# Redesigning a minibinder for D,D-heptose 1,7-bisphosphate phosphatase

The target is bacterial D,D-heptose 1,7-bisphosphate phosphatase: MEKAIFLDRDGIINKLVFNPKTNEYESPHEPKDLELIPNVLDSIKKLEDSGYYLFVVSNQPSFAKEKTTLEKIKEIHKKLQKQIKDYGINIKEYYYCYHHPEGVTSEYSCECDCRKPKPFFLNKAKDDYDLDLTKSWMIGDQDSDIECGNSVGVKTIMILNEHSGKKRGRSYPNCSVNNLLESVNLILNNKQ

The starting minibinder is: MTDEEIAEEAMRRVRELARAGGSVEELKRLDRELKEYMKEVELGPFELHQLYMVARRAIKAARR

Predicted complex (target, then binder):
Amino acid sequence: MEKAIFLDRDGIINKLVFNPKTNEYESPHEPKDLELIPNVLDSIKKLEDSGYYLFVVSNQPSFAKEKTTLEKIKEIHKKLQKQIKDYGINIKEYYYCYHHPEGVTSEYSCECDCRKPKPFFLNKAKDDYDLDLTKSWMIGDQDSDIECGNSVGVKTIMILNEHSGKKRGRSYPNCSVNNLLESVNLILNNKQ
Amino acid sequence: MTDEEIAEEAMRRVRELARAGGSVEELKRLDRELKEYMKEVELGPFELHQLYMVARRAIKAARR
């Protein structure tokens, strides 16, 4: 069985973007707003080089909430994927949930089994890639990421992103660190 | 064929198996095969999500 790292996208790989209309830090809504966190690709590459399969698992409700268009959401993903591929990183799957309970369209405005903290995508990756979840990690910056990983026995790391603090405090991560490089060091230092 | 047409055909095949009384395991197998095909032809995560929604709904119905 293979071992995996499940990565949240926004606030872990790319920066959160301040929206003055909502007064909140959010995912990018336009391709020009996509900016990778400094040195993040080097950290992700170290995890791959150490024998981990890499997955991205992200809630992407911006279209359902009318904050952007499907075309822009697809363009943001293509821009991200190109930068990751150009760095020599092979992400096995990008699992995005496009639903939100408060969305506008009927297809995307319902409750969905794929939205974190529900663990559907972790279970799907396990089945599709023959993963040992007990040797796997989930890395995110919100309680929903930690709850998702914990629910299926994946080890969890909370990244204490300065802009997501309102979305933490009710989960029980295995570890908390300040950035992705610190999680890499924790994972690779044989602290089993 | 366009990316949308490929994705719609994949979703149609899952729906057809479900209507024919396909078992949970048969539906999971078809979902994996179509997903691998869609990655081979470089369809993105939005189209894969659409297939997954159709397959998940079919699997839930088959468990009843």

All structures and binding effects described here are computed, not measured.

## Round 1: Glu47Leu + Tyr52Gly + Arg56Val

In the binder's third helix, Glu47 forms a salt bridge with target Lys74, Tyr52 rests on target Cys114 and Phe120, and Arg56 pairs with target Asp113 while touching Phe120. What happens when all three are replaced?

Result: The variant ranks lower than the starting design, which remains the baseline. It has no reliable predicted pose. Losing both charge pairing and an aromatic ring may be responsible, and glycine tends to destabilize helices.

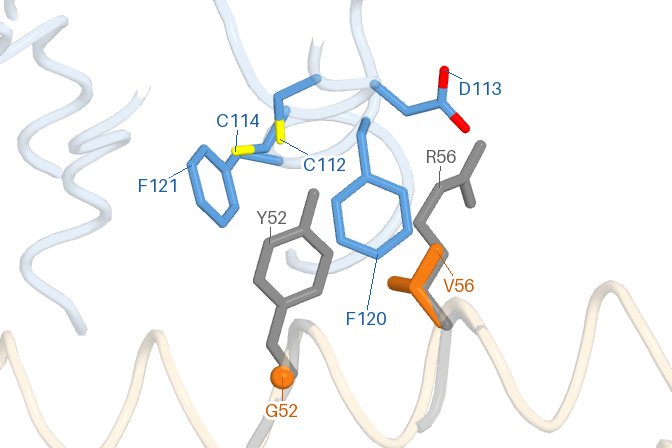
Arg56Val and Tyr52Gly, overlaid on the earlier pose near target Asp113, Cys114 and Phe120, with old side chains gray, new ones orange and target residues blue. Dashes in these pictures mark polar contacts in a single prediction; the text follows the consensus of the predictions, so the two can differ.

## Round 2: His49Phe

Binder His49, also in helix 3, lies against target Tyr98. How does phenylalanine compare?

Result: It ranks far higher and joins the baseline. Phe49 keeps Tyr98 and adds target Cys97, His99, Tyr108 and Cys114, so a nonpolar ring probably suits this patch of aromatics and cysteines better. Binder Tyr52 gains a hydrogen bond to target Glu93 and contact with Tyr95, while binder Lys60 loses its salt bridge to target Asp113.

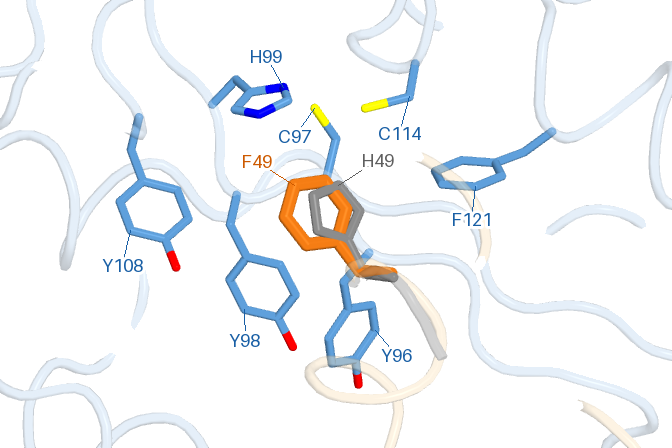
His49Phe among target Cys97, Tyr98, His99, Tyr108 and Cys114.

## Round 3: Pro45Thr

Near the start of helix 3, binder Pro45 nestles against target His77, Tyr94 and Tyr96. Can threonine take its place?

Result: The design ranks far lower, with no dependable pose. Proline's rigid ring may both fit these aromatic residues and shape the start of the helix in ways threonine cannot.

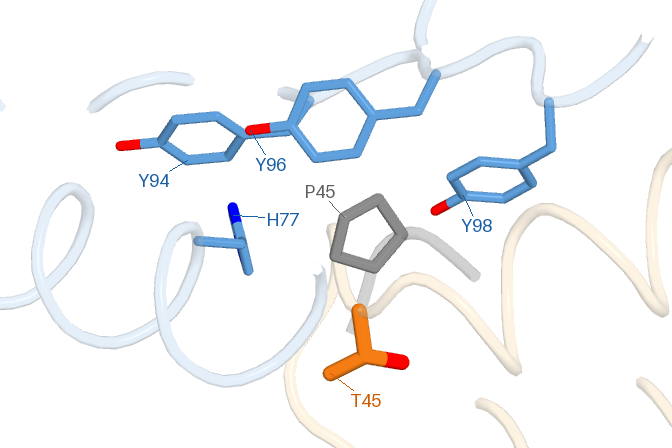
Pro45Thr beside target His77, Tyr94 and Tyr96.

## Round 4: Pro45Val + Phe46Ile + Arg56Gly

Binder Phe46 touches target Leu70, Lys74, Tyr98 and Tyr108, and its backbone hydrogen-bonds to Tyr98. What if it changes along with Pro45 and Arg56, the partner of target Asp113?

Result: This combination ranks far lower and cannot be placed with confidence. The proline's loss could be enough, but the effects cannot be separated.

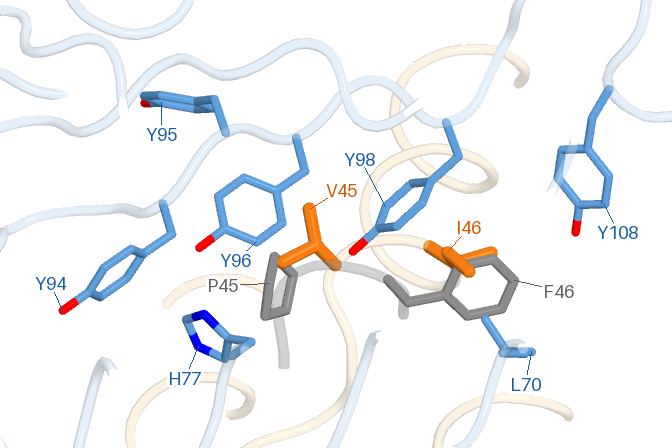
Phe46Ile and Pro45Val, overlaid on the earlier pose near target Leu70, His77, Tyr96 and Tyr98.

## Round 5: Lys35Glu

From helix 2, binder Lys35 makes salt bridges with target Glu93 and Asp128. What does reversing its charge do?

Result: It ranks far lower, and the pose becomes uncertain. A glutamate facing these acidic residues probably turns attraction into repulsion.

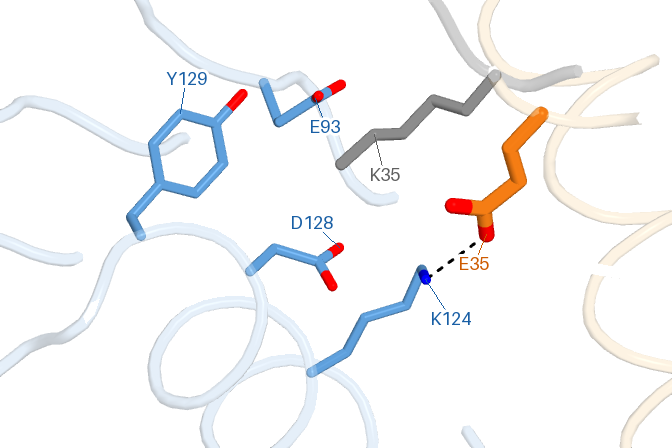
Lys35Glu near target Glu93, Lys124 and Asp128.

## Round 6: Leu27Ile

Binder Leu27, in helix 2, has no lasting contact with the target. Does swapping it for its isomer matter?

Result: The variant ranks far higher, and Ile27 is carried forward. It makes no lasting contact either, but binder Lys28 gains a salt bridge to target Asp127 and binder Lys35 a hydrogen bond to target Tyr129, while binder Tyr52 leaves target Phe121. A shift in the binder's own packing is a possible cause.

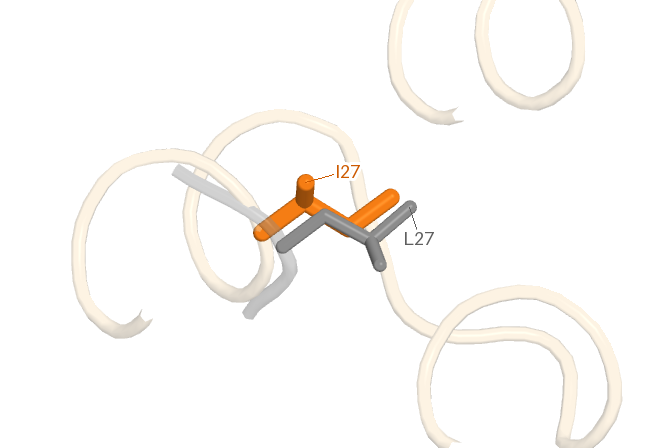
Leu27Ile, with no target residue close enough to draw.

## Round 7: Asp31Trp + Pro45Leu + Tyr52Glu

Binder Asp31 pairs with target Lys124 but sits near the like-charged Asp128. Binder Tyr52 bonds to target Glu93 and touches Tyr95 and Lys124. How does replacing both, plus Pro45, fare?

Result: Far lower is where it ranks, without a trustworthy pose. Besides removing the proline, it puts an acid near target Glu93 and bulk in place of a salt bridge, any of which could hurt.

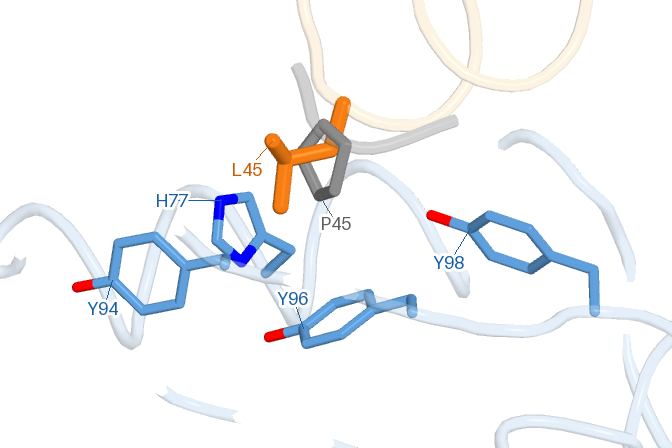
Pro45Leu against target His77, Tyr94 and Tyr96.

## Round 8: Ile59Thr

Late in helix 3, binder Ile59 makes no persistent target contact. What does threonine do there?

Result: The design ranks far lower and has no clear pose. Contacts do not explain this; the isoleucine may support the binder's hydrophobic core.

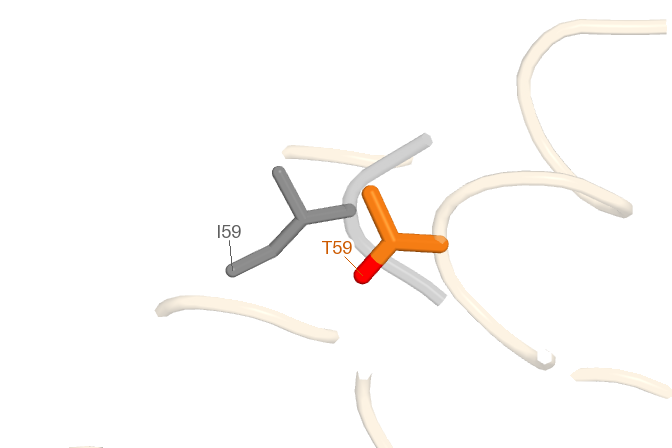
Ile59Thr, with no target residue near enough to show.

## Round 9: Arg32Leu + Pro45Leu + Phe49Leu

Binder Arg32 pairs with target Asp128, while binder Pro45 and Phe49 meet the aromatic surface around target Tyr96 and Tyr98. Can leucine serve at all three?

Result: The variant ranks far lower, with no convincing placement. Hydrophobicity alone may not replace a charge and two rings, though no single substitution can be blamed.

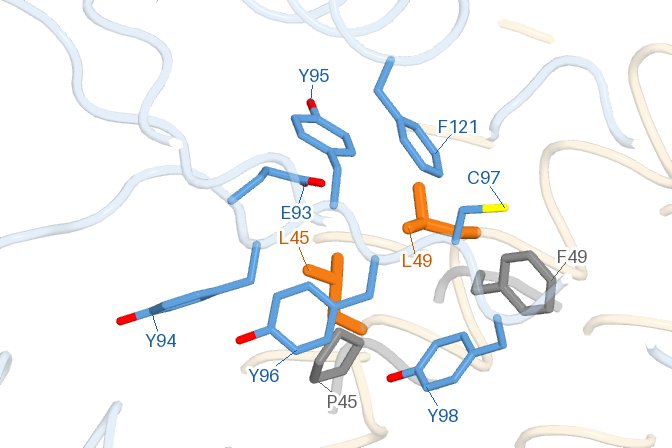
Phe49Leu and Pro45Leu, overlaid on the earlier pose near target Tyr94, Tyr96, Cys97 and Tyr98.

## Round 10: Pro45Ile + Phe46His + Glu47Ala

These consecutive binder residues cover target His77, Tyr94, Tyr96, Leu70, Tyr98 and Lys74. What follows from changing them together?

Result: Its pose unresolved, the design ranks far lower. Altered rings and a missing salt bridge to target Lys74 plausibly disturb this whole end of the interface.

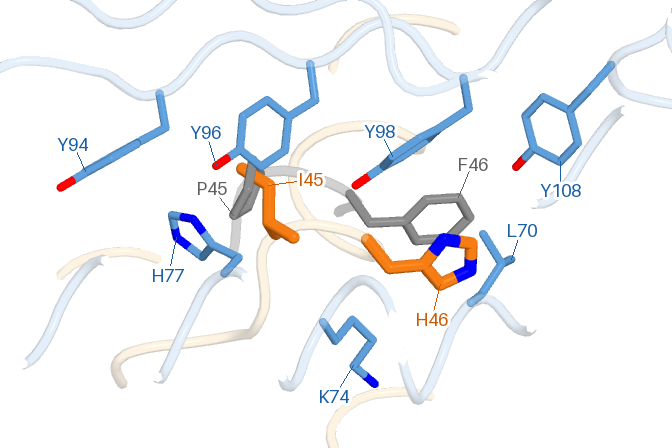
Phe46His and Pro45Ile near target Leu70, Lys74, His77 and Tyr98.

## Round 11: Arg12Glu + Asp31Glu + Arg56Asn

Binder Arg12, in helix 1, has no stable target contact. Binder Asp31 pairs with target Lys124, and binder Arg56 with target Asp113. How does this set of polar swaps rank?

Result: It ranks higher, and all three enter the baseline. Glu31 keeps the salt bridge without crowding target Asp128, which may ease repulsion. Asn56 hydrogen-bonds to target Asp113 and still touches Phe120, while Glu12 stays off the interface. The salt bridge and hydrogen bond gained in round 6 disappear. Credit cannot be assigned to any one substitution.

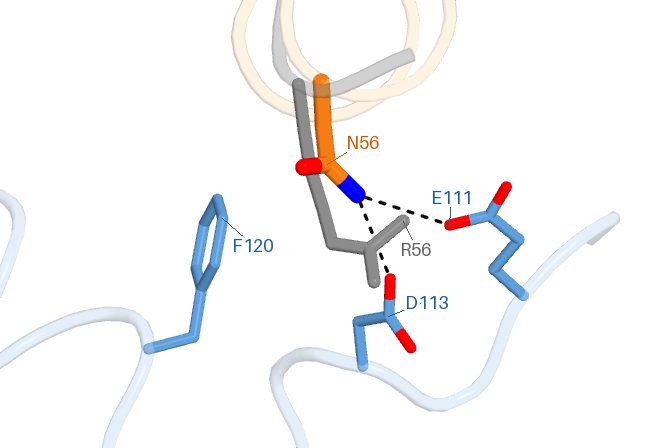
Arg56Asn beside target Asp113 and Phe120.

## Round 12: Glu31Ala + Pro45Tyr + Leu48Glu

Binder Glu31 pairs with target Lys124, Pro45 sits against the target's rings, and binder Leu48 only grazes target Glu93. What do alanine, tyrosine and glutamate bring?

Result: The variant ranks far lower and finds no reliable pose. A lost salt bridge, extra bulk at position 45 and an acid near target Glu93 are all possible causes.

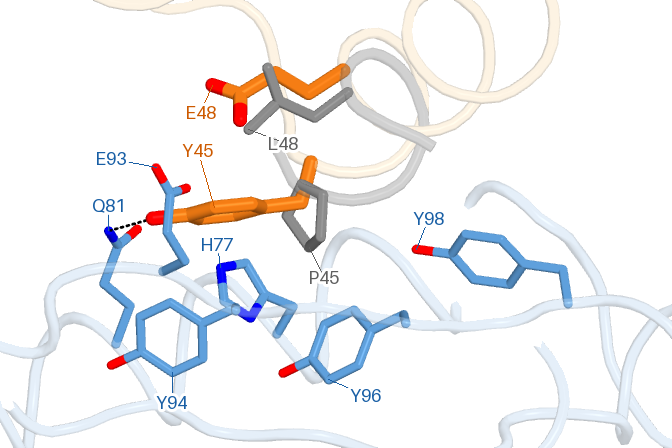
Pro45Tyr and Leu48Glu near target His77, Glu93, Tyr94 and Tyr96.

## Round 13: Lys39Arg

Binder Lys39, in helix 2, pairs with target Glu93 and hydrogen-bonds to Tyr129 and the backbone of Lys92. Is arginine any different?

Result: It ranks about the same, so lysine stays. Arg39 reproduces those interactions, as its shared charge would suggest, though binder Lys35 stops resting against target Glu93.

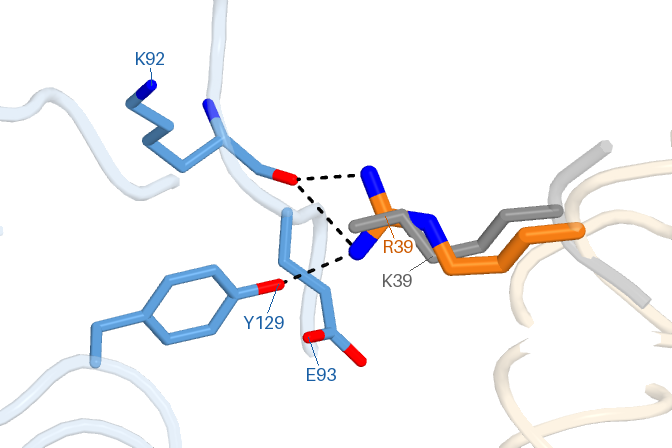
Lys39Arg with target Lys92, Glu93 and Tyr129.

## Round 14: Lys28Asn + Glu31Trp + Pro45Ile

Binder Lys28 now just brushes target Asp127. What if it is replaced together with Glu31, the partner of target Lys124, and Pro45?

Result: This design ranks far lower, with an uncertain pose. The changes at 31 and 45 remove more substantial contacts and are the likelier causes.

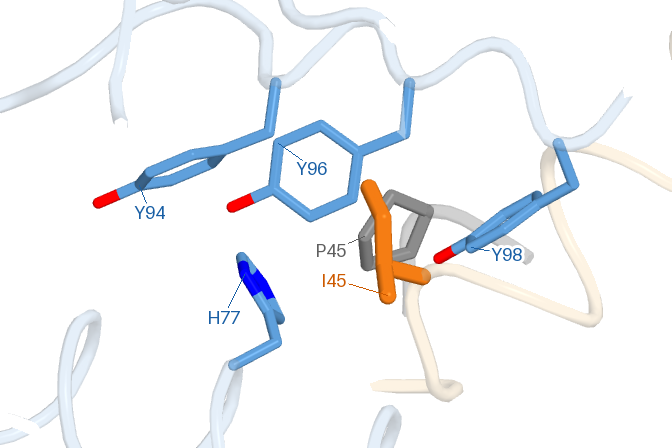
Pro45Ile next to target His77, Tyr94 and Tyr96.

## Round 15: Pro45Met + Phe46Tyr + Leu48Gln

Binder Pro45 holds its usual place, Phe46 touches target Leu70, Lys74 and Tyr98, and Leu48 skims target Glu93. How do these replacements fit?

Result: The variant ranks lower. Met45 keeps proline's partners, perhaps through its flexibility. Tyr46 loses target Lys74 but hydrogen-bonds to Tyr108, and Gln48 remains marginal. Binder Lys39 and Tyr52 lose hydrogen bonds, hinting at a less favorable fit overall.

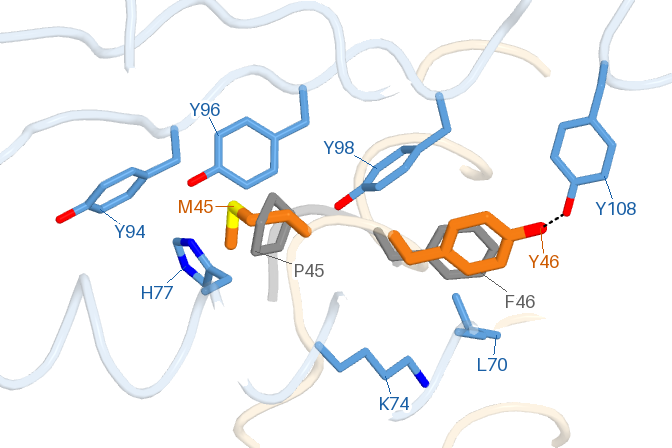
Phe46Tyr and Pro45Met near target Leu70, His77, Tyr96, Tyr98 and Tyr108.

## Round 16: Glu42Gly + Phe49Asn + Asn56His

Binder Glu42 lies in a loop without regular target contact. Binder Phe49 covers target Cys97, Tyr98 and Cys114, and binder Asn56 meets target Asp113 and Phe120. What does changing these three do?

Result: It ranks lower. His56 keeps the same partners and Gly42 gains none, while Asn49 trades the ring's packing for a hydrogen bond to the backbone of target Tyr96. That trade is a likely cost, given round 2, but binder Arg32 also loses its salt bridge and binder Glu31 sits near target Asp128.

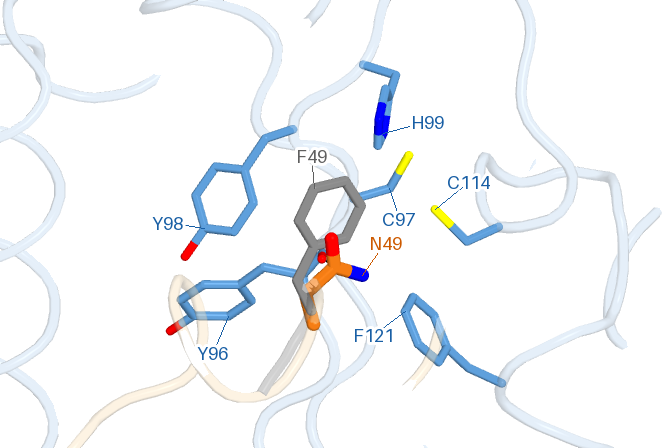
Phe49Asn near target Tyr96, Cys97, Tyr98 and Cys114.

## Round 17: Glu36Gln

Binder Glu36, in helix 2, does not consistently touch the target. Does neutralizing it matter?

Result: The rank is essentially unchanged, and the baseline keeps glutamate. Gln36 makes no lasting contact either, so this charge probably matters little.

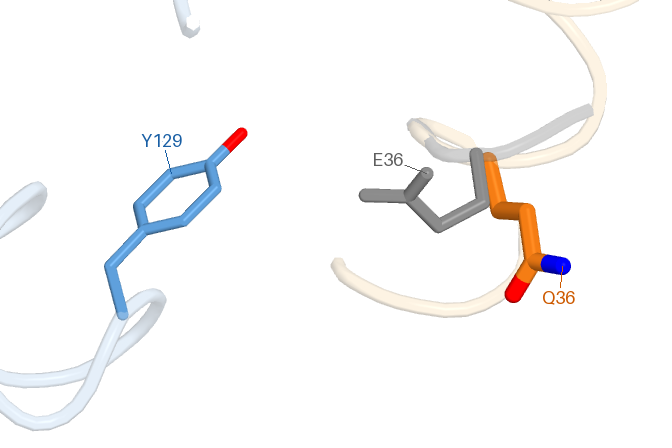
Glu36Gln near target Tyr129.

## Round 18: Lys39Asn

Binder Lys39 still reaches target Lys92, Glu93 and Tyr129. What happens with a shorter, neutral side chain?

Result: The variant ranks level with the baseline and is not adopted. Asn39 loses those contacts, and binder Arg32 loses its salt bridge to target Asp128. These interactions apparently contribute little, perhaps because water competes for them.

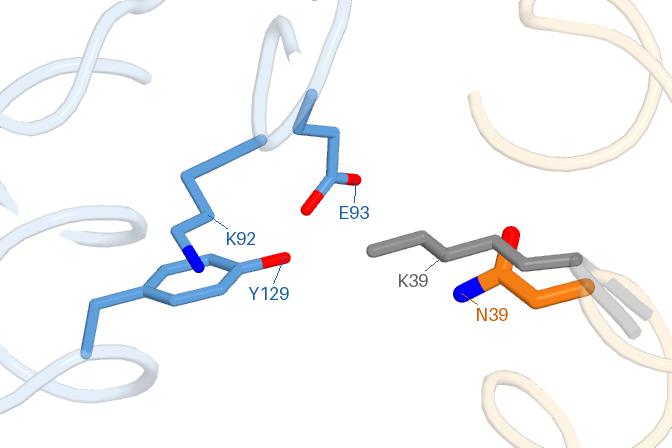
Lys39Asn near target Lys92, Glu93 and Tyr129.

## The final design

The best design, from round 11, carries Arg12Glu + Leu27Ile + Asp31Glu + His49Phe + Arg56Asn: MTDEEIAEEAMERVRELARAGGSVEEIKRLERELKEYMKEVELGPFELFQLYMVANRAIKAARR

It ranks far higher than the start and has a confidently predicted interface.

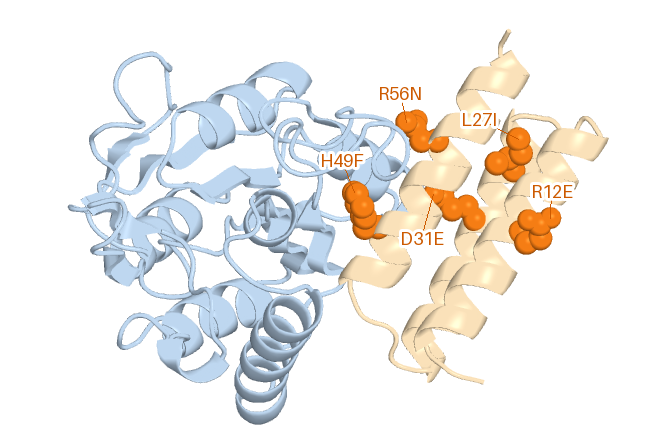
The final complex, with the target pale blue, the binder pale orange and side chains that differ from the start as orange spheres.

## What this target wants

The predictions favor rings on helix 3. Binder Phe49, against target Cys97, Tyr98 and Cys114, is the clearest gain at the interface. Pro45 belongs against target His77, Tyr94 and Tyr96: every variant replacing it ranks lower, although only threonine is tested alone. Binder Phe46, Tyr52 and Met53 extend the modelled packing, but their individual worth is not isolated.

Around this surface, the predictions favor complementary charge, above all a positive residue at binder position 35 facing target Glu93 and Asp128. The best design also pairs Glu31 with target Lys124 and Glu47 with target Lys74, and a neutral hydrogen-bond donor at 56 suffices for target Asp113. Binder positions 36 and 39 tolerate the polar swaps tried.

Away from the interface, the predictions favor isoleucine at binder positions 27 and 59. They argue against an acid at 35, threonine at 45 or 59, and giving up the aromatic ring at 49.